Engineer: This site on a nicotinamide N-methyltransferase from Agaricomycetes mixes greasy and aromatic side chains with charged ones. How does a small helical binder cover the first kind while accommodating the second?

The target sequence is MDSDDVLGDVSRLYNDTIDLDADNEIQYGPLVLTVAPKEGKANTLLADHLFSPSLLLAERIERGLVPLAGKTVVELGAGCALPSLLASTLAEHPSLVVITDYPDDTILRNLTQNVARNARSAADGCTAQCVGYEWGTDPSPLLSLLPASDHAGFDAVILSDLLHFDASHDALLASLTALLSRVPSARAYVAAGRYTAPTHCARFVHIAAEAGLVLEEGTEAGEEGSTWRGAMEVRGGGLDRVQLAVRKGMCRWWVGRWAASGDV

The starting minibinder, 74 residues long, is MISEKELEKQKKLILEVFELMDSQFGDKVKQSKRFKKIYKNLAFDFEKIVSNKFTDKDYKRLKKIKKILEKKLQ

Co-folded model of the target and the binder:
């Protein structure tokens, strides 16, 4: 039995799933986010589920723990783009958010709709753009979106829920290192769900370090780590404060920076 | 409300399925659209388990998935 037959059999088991909780809108503060267009299949709805790493990052951004004021930001594999779109609504907003996912028509259509739907909530000084981008390919189209004086890279790169396939790590890292500005203040913000194997997370941290990018795992001690601390209202998708705390607690996150130069 | 023992049984099952998905396929297959979609569904099942929303129907599906993946080992 070859791989296509096995995956076909597994995929068919998900095709009969019908989720009557078919509200495909999620409100996060001023944002209204949708999953990809519902084609009458629960798998499509589930495939666009707002996964916990994006919620963790959104809470951190909302709380001011991810400093993005005036910065240029690119999000890889954005899904519905909650972290980047939320950042664009803040008083301490970025100057530019470039929101990317795989260049598939269905994926990009939903992403483009989320960006357009929330444009009125974005701060006047924040430009938001949606671009198809495949990891490991030429980053020049993304870099060209930066101000002409700043073609060296983005101030921040967001990686939400992207570490689960170790076969993709080399391409993802190549994109991360090519897009992240080579200055000490540049940051990568990475999050993963605990469904991602610890060995896959460790591998990505390791190969990033070999490329000079130090990923330090974050922690929140005590009550802050076990409760939802966001002030914005979140509705839809079965998300109340108890569920948000559960979703936050099942994540790991890292902050990345370039290692100090040879002066050490 | 499910017991702690039942919760741990569900967690064990889904982690075994993730391990089979990781170990039974090569890198090219793991990058395919179909593999990624299945993985996203499994990740959502994991979130349902930890959120106490994993139904008997979900559990039976997950057991069937495990059996299908184990046949590939044969």
């Amino acid at each position: 039995m070859d791989s296509d037959d096995v995956l076909g059999d597994v995929s068919r088991l998900y095709n009969d799933t019908i989720d009557l909780d078919a509200d495909n809108e999620i409100q996060y503060g001023p944002l209204v986010l949708t999953v990809a267009p519902k084609e009458g299949k629960a798998n499509t709805l589930l495939a666009d589920h707002l996964f916990s790493p994006s919620l963790l990052l959104a809470e951190r951004i909302e709380r001011g723990l991810v400093p993005l004021a005036g910065k240029t930001v690119v999000e890889l594999g954005a899904g519905c783009a909650l972290p980047s779109l939320l950042a664009s609504t803040l008083a301490e907003h970025p100057s530019l958010v470039v929101i990317t996912d795989y260049p598939d028509d269905t994926i990009l259509r939903n992403l483009t709709q989320n960006v357009a739907r929330n444009a009125r909530s974005a701060a006047d000084g924040c430009t938001a753009q949606c671009v198809g981008y495949e990891w490991g390919t030429d980053p020049s189209p993304l870099l060209s979106l930066l101000p002409a004086s700043d073609h060296a890279g983005f101030d921040a790169v967001i990686l939400s829920d992207l570490l689960h396939f170790d076969a993709s790590h080399d391409a993802l890292l190549a994109s991360l290192t090519a897009l992240l500005s080579r200055v000490p203040s540049a940051r990568a913000y990475v999050a993963a769900g605990r469904y991602t194997a610890p060995t896959h997370c460790a591998r990505f941290v390791h190969i990033a370090a070999e490329a000079g990018l130090v990923l330090e795992e974050g922690t929140e001690a005590g009550e802050e780590g076990s409760t939802w601390r966001g002030a914005m209202e979140v509705r839809g998708g079965g998300l109340d404060r108890v569920q948000l705390a559960v979703r936050k607690g099942m994540c790991r996150w890292w902050v990345g920076r370039w290692a100090a130069s040879g002066d050490v | 409300m499910i017991s702690e023992k039942e919760l741990e049984k569900q967690k064990k099952l889904i982690l075994e399925v993730f391990e089979l998905m990781d170990s039974q396929f090569g890198d090219k297959v793991k990058q395919s659209k179909r593999f990624k979609k299945i993985y996203k569904n499994l990740a959502f099942d994991f979130e349902k388990i930890v959120s106490n929303k994993f139904t008997d129907k979900d559990y039976k599906r997950l057991k069937k998935i495990k059996k299908i993946l184990e046949k590939k080992l044969q």

Analyst: Much of its contact comes from its third helix, with the other helices alongside. Every structure and binding outcome here is a computer prediction, with nothing measured. Each mutant is compared with the reference, the best design so far.

Engineer: Does F46I, in the binder's third helix, make it less effective?

Analyst: Yes, far less, by prediction. F46 rests against the target's Y195 and M250, whereas the isoleucine mutant has no reliable docked position. A branched side chain may be a poor substitute for a flat ring here.

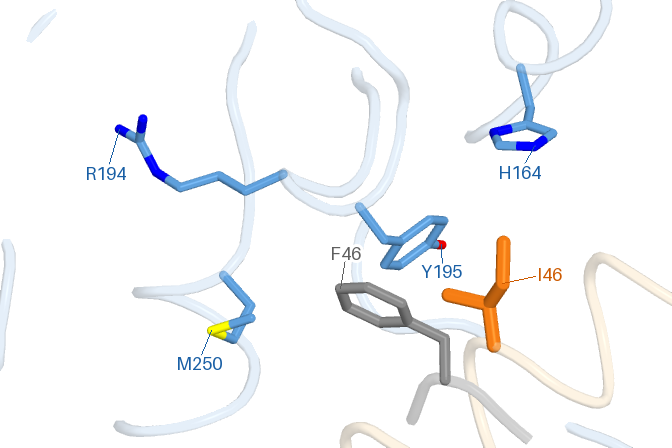
F46I near the target's H164, R194, Y195 and M250, with the old side chain gray, the new one orange and target residues blue. Throughout, dashed lines are the polar contacts of just the one model drawn; the description keeps to bonds found in a majority of the models.

Engineer: Does F46M reduce binding?

Analyst: Yes, predicted binding falls sharply. Methionine still reaches the target's Y195 and M250, so the contacts alone don't explain it. I infer that a flexible chain fills this space less well than a rigid ring.

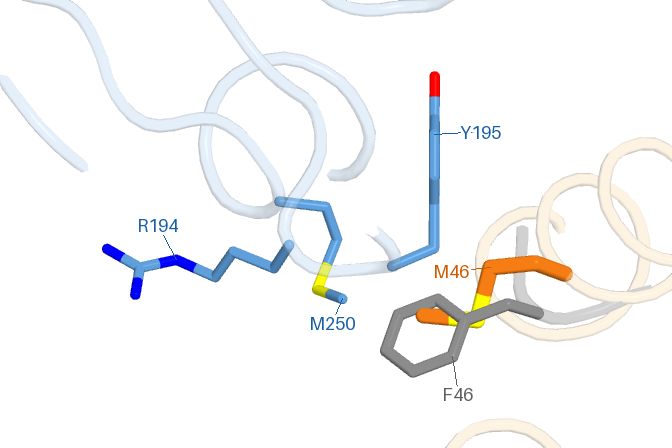
F46M beside the target's R194, Y195 and M250.

Engineer: What happens to binding with R61S, in the fourth helix?

Analyst: It likely goes down. Arginine lies along the target's L13 and Y14 and hydrogen-bonds to its T17. Serine only grazes L13, and although the binder's I65 picks up that leucine, it apparently can't replace arginine's reach.

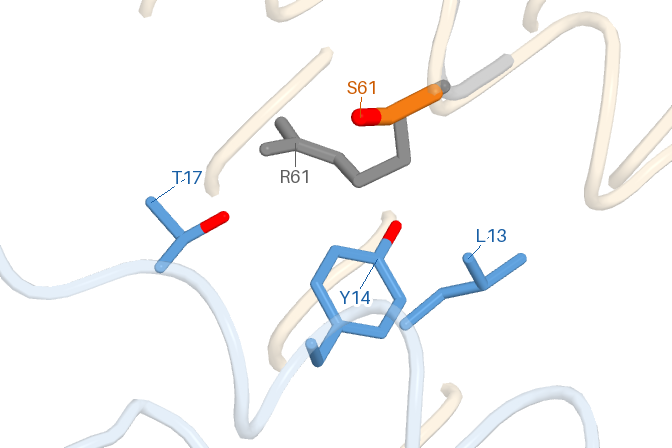
R61S with the target's L13, Y14 and T17.

Engineer: I'm deciding whether to order L42S. Does it bind better or worse than the reference?

Analyst: Much worse, the model says. This third-helix leucine hardly meets the target's Y14, while serine hydrogen-bonds to it, and the binder's I65 and K72 gain contacts too. Those gains don't explain the drop. Perhaps leucine supports the binder's own fold.

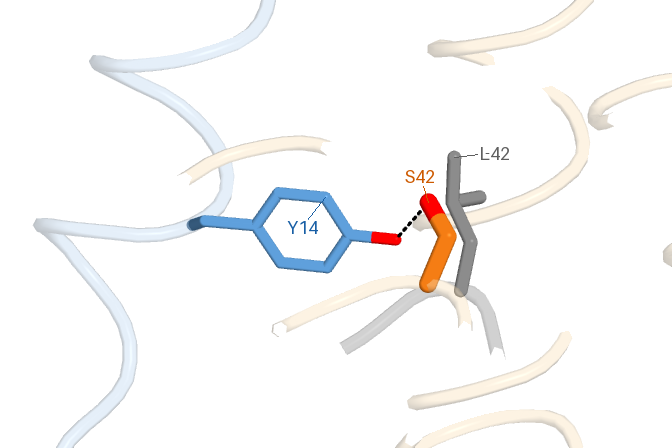
L42S next to the target's Y14.

Engineer: Compared with the reference, does I38Y improve binding?

Analyst: No, predicted binding declines steeply. From the third helix, I38 nestles against L7, V10 and S11 in the target's N-terminal helix. With tyrosine, the model can't place the binder convincingly, which suggests the ring is too bulky.

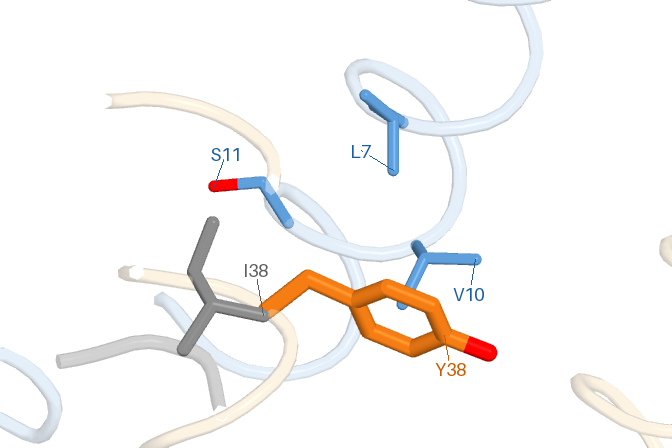
I38Y against the target's L7, V10 and S11.

Engineer: Does K53E make the binder less effective?

Analyst: No, it's predicted to be about equally effective. This loop lysine brushes the target's G238, and glutamate brushes its Q243. So peripheral a position seems indifferent to the charge reversal, and the reference keeps lysine.

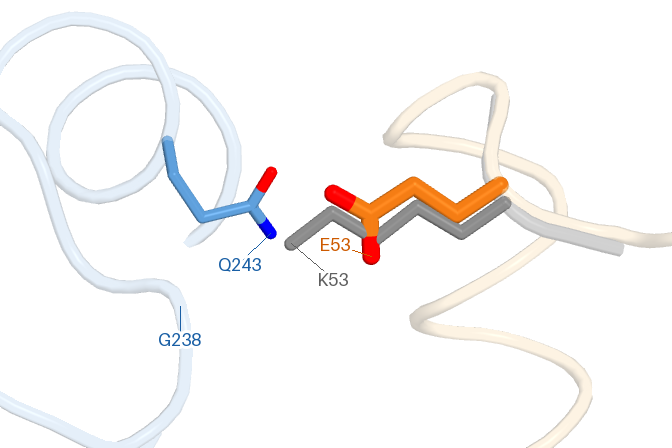
K53E near the target's G238 and Q243.

Engineer: Does F44D reduce binding?

Analyst: Yes, the prediction is weaker. F44, on the third helix, covers a target loop at L46, H49 and F51. Aspartate keeps only a faint touch on H49, and a short, charged group probably suits that largely greasy patch poorly.

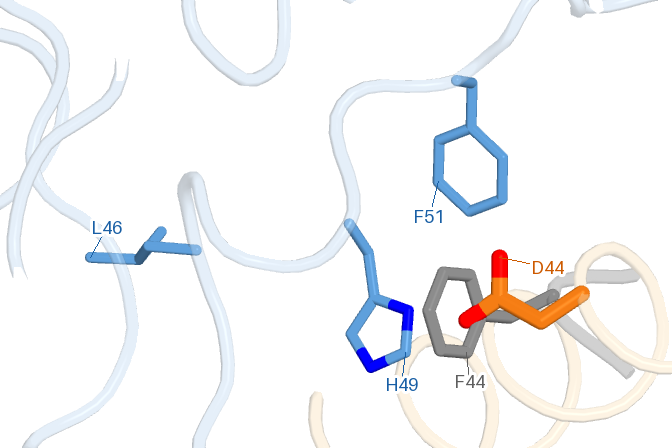
F44D facing the target's L46, H49 and F51.

Engineer: What happens with its neighbor, in the A43S mutant?

Analyst: Binding likely drops. Alanine's methyl tucks against the target's F51 and Y195, while serine scarcely engages either. The binder's D27 also loses the target's A167. A hydroxyl may be unwelcome between those rings.

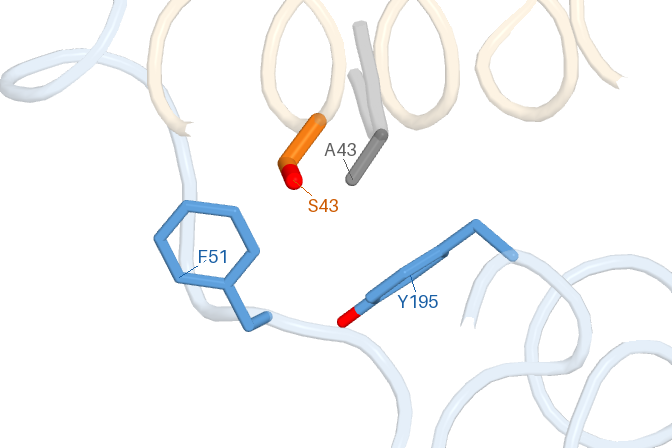
A43S with the target's F51 and Y195.

Engineer: If I order D45H, should I expect better or worse binding?

Analyst: Expect worse. This third-helix aspartate hydrogen-bonds to the target's Y14, whereas histidine merely leans on it. The binder's F44 and I68 gain the target's L20 and L13, respectively, but that extra packing seems not to repay the lost bond.

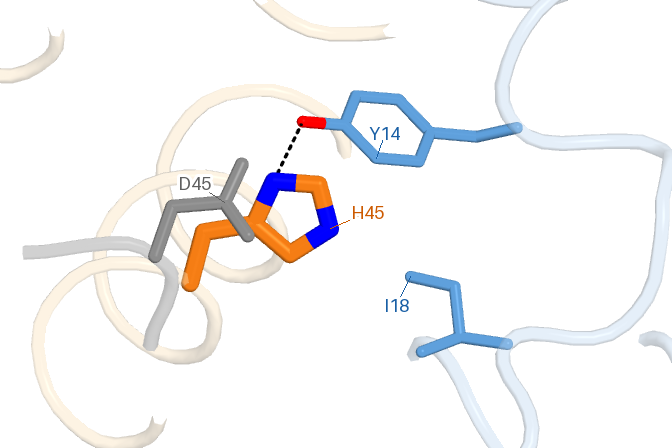
D45H beside the target's Y14 and I18.

Engineer: Does F25Y improve on the reference?

Analyst: No, computed binding is on a par. F25, in the loop after the first helix, contacts the target's S3, V6 and L7, and tyrosine retains only L7. The binder's M21 gains L7 while its V29 loses S3. The rearrangement seems to even out, and phenylalanine stays.

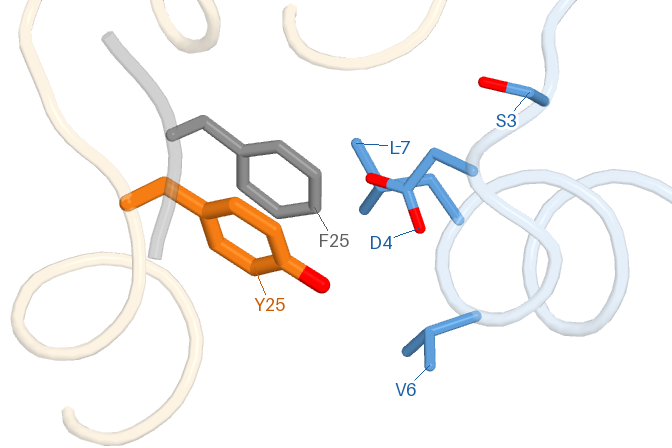
F25Y with the target's S3, D4, V6 and L7.

Engineer: Does F46H leave the binder less effective?

Analyst: Yes, in the model, though less severely than isoleucine or methionine. Histidine keeps the target's Y195 and M250. Elsewhere, the binder's K72 gains the target's S3, and its D27 loses A167. A flat ring seems to help, but this one may be too small or polar.

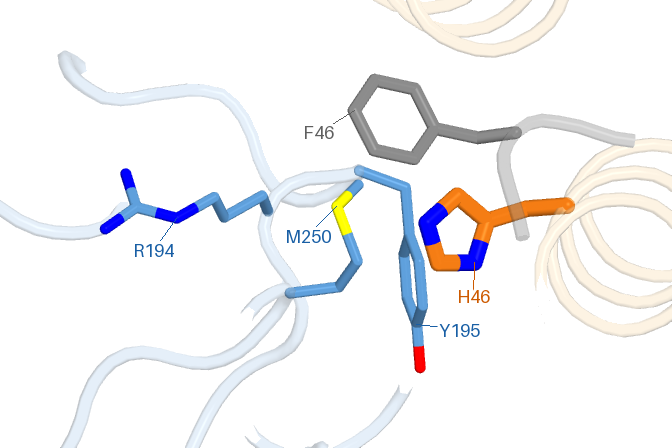
F46H beside the target's R194, Y195 and M250.

Engineer: Does S51Y reduce binding?

Analyst: Yes, the predicted loss is large. Serine, at the end of the third helix, only skims the target's Q243 and R247. The tyrosine mutant gives no trustworthy complex, so crowding is just an inference, but a light contact needn't mean spare room.

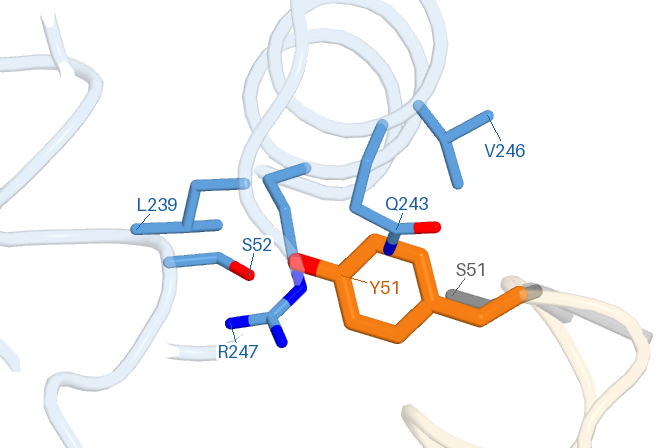
S51Y laid onto the earlier design's pose, with the target's S52, L239, Q243, V246 and R247.

Engineer: What happens to binding in the K72Y mutant?

Analyst: It likely goes up. Near the end of the fourth helix, lysine contacts the target's V6. Tyrosine keeps that and spreads over M1, D2 and S3, plausibly giving the target's N-terminus a broad face to settle on. This mutant becomes the reference.

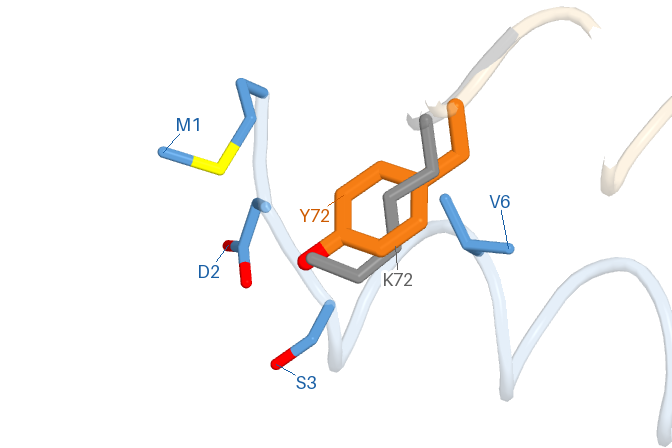
K72Y with the target's M1, D2, S3 and V6.

Engineer: Would F46Y be a better or worse order than that reference?

Analyst: Better, as modelled. In this background, phenylalanine and tyrosine both contact the target's R194, Y195 and M250, while the binder's D22 trades its hydrogen bond to the target's H200 for packing. None of that clearly explains the gain. Tyrosine preserves the six-membered ring that the other swaps here lack, and its hydroxyl may suit the polar surroundings. The reference now carries K72Y and F46Y.

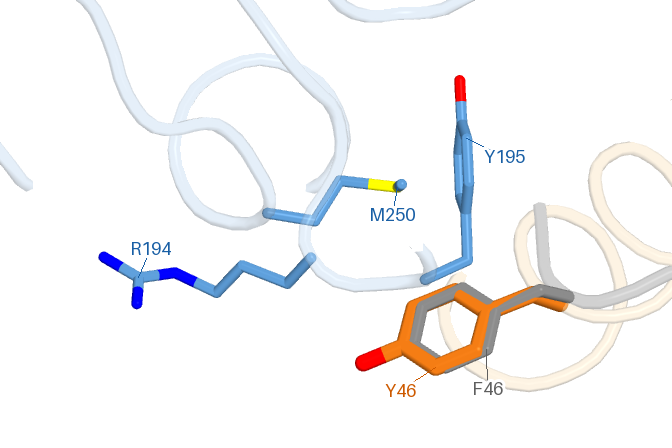
F46Y beside the target's R194, Y195 and M250.

Engineer: Does adding A43F improve binding?

Analyst: No, it's predicted to decline greatly. Phenylalanine keeps the target's F51 and Y195 and adds L46 and H164, but the interface shifts. The binder's E47 loses its hydrogen bond to the backbone of target S52, and its K33 loses a salt bridge to target D104. Its K40 gains one with target D48 but approaches the like-charged K38. Together with serine's result, this suggests a small, nonpolar slot.

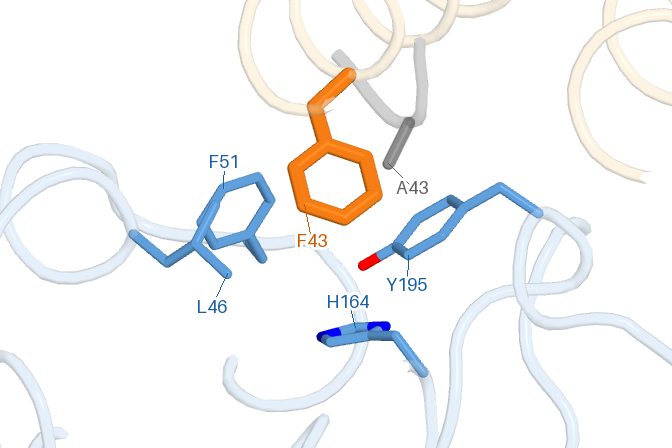
A43F among the target's L46, F51, H164 and Y195.

Engineer: Does L15F, in the first helix, make the binder less effective?

Analyst: No, about equally effective in the prediction. Leucine grazes the target's R194, and phenylalanine grazes Y195 as well. Other contacts come and go, with the binder's E47 gaining target Y195 and its V50 losing target V246, for example. The position looks marginal, and leucine stays.

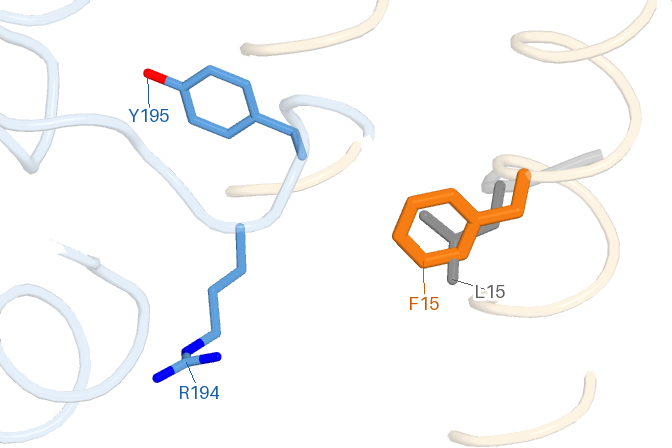
L15F near the target's R194 and Y195.

Engineer: Does D22E reduce binding?

Analyst: Yes, modelled binding weakens. Both acids sit against the target's H200 from the first helix, so the contacts offer no clear cause. Glutamate's extra length may place the charge less favorably.

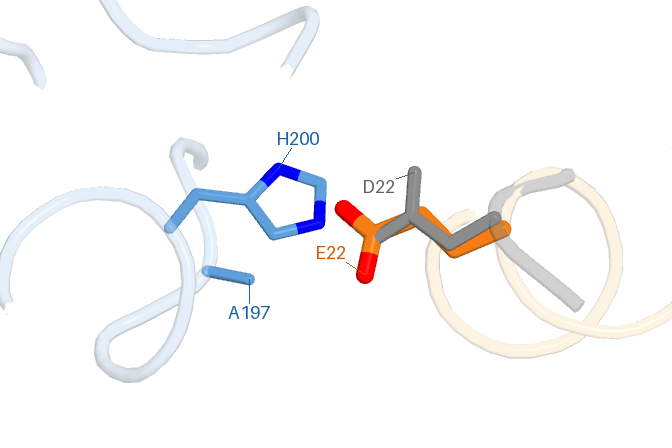
D22E with the target's A197 and H200.

Engineer: What happens to binding with Y39K?

Analyst: It likely rises. This third-helix tyrosine lies against the target's H164 and F165, while lysine hydrogen-bonds to the backbone of H164, presumably at the carbonyl. The binder's K33 gains the target's Y102, and its D22 regains the hydrogen bond to H200, though close to the target's like-charged D166. Lysine's positive charge may suit that acidic neighborhood. The swap is kept.

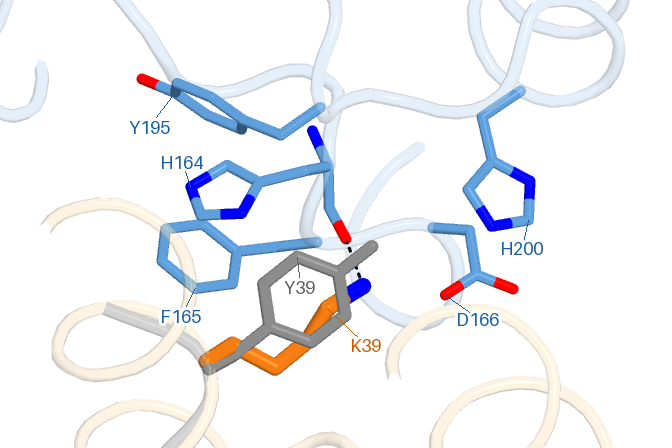
Y39K with the target's H164, F165, D166, Y195 and H200.

Engineer: Which design comes out best overall?

Analyst: The one combining K72Y, F46Y and Y39K. It is predicted to bind far better than the start, with a confidently modelled interface.

Its sequence is MISEKELEKQKKLILEVFELMDSQFGDKVKQSKRFKKIKKNLAFDYEKIVSNKFTDKDYKRLKKIKKILEKYLQ

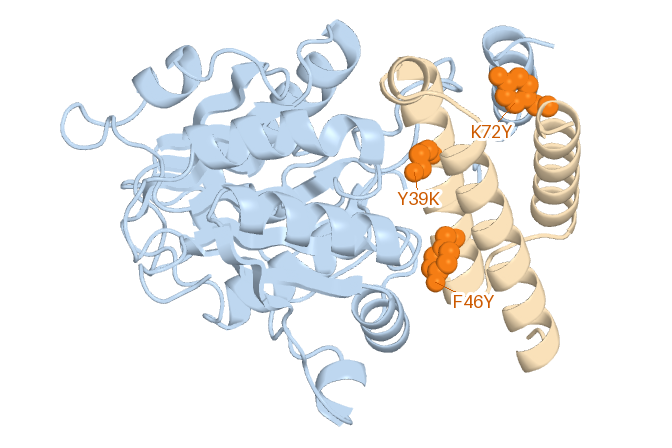
The whole final complex, with the target pale blue, the binder pale orange and side chains that differ from the start as orange spheres.

Engineer: So what does this target want from a binder?

Analyst: The predictions favor a closely fitted third helix. On the binder, that means a six-membered aromatic ring at 46, preferably tyrosine, against the target's R194, Y195 and M250. Beside it, they favor alanine at 43 and phenylalanine at 44 for the target loop around F51. Binder I38 suits the target's N-terminal helix, and tyrosine at 72 covers its tip.

The favored polar groups are those that reach a partner: binder K39 to the backbone of target H164, D45 to target Y14, and the long R61 along target L13, Y14 and T17. Aspartate is preferred to glutamate at binder position 22, while 15, 25 and 53 tolerate the swaps tried.

The predictions argue against bulky rings at binder positions 38, 43 and 51, small polar replacements at 42, 43, 44 and 61, and isoleucine, methionine or histidine at 46. They also warn against choosing a swap just because it adds contacts, since both L42S and A43F do so and fare much worse.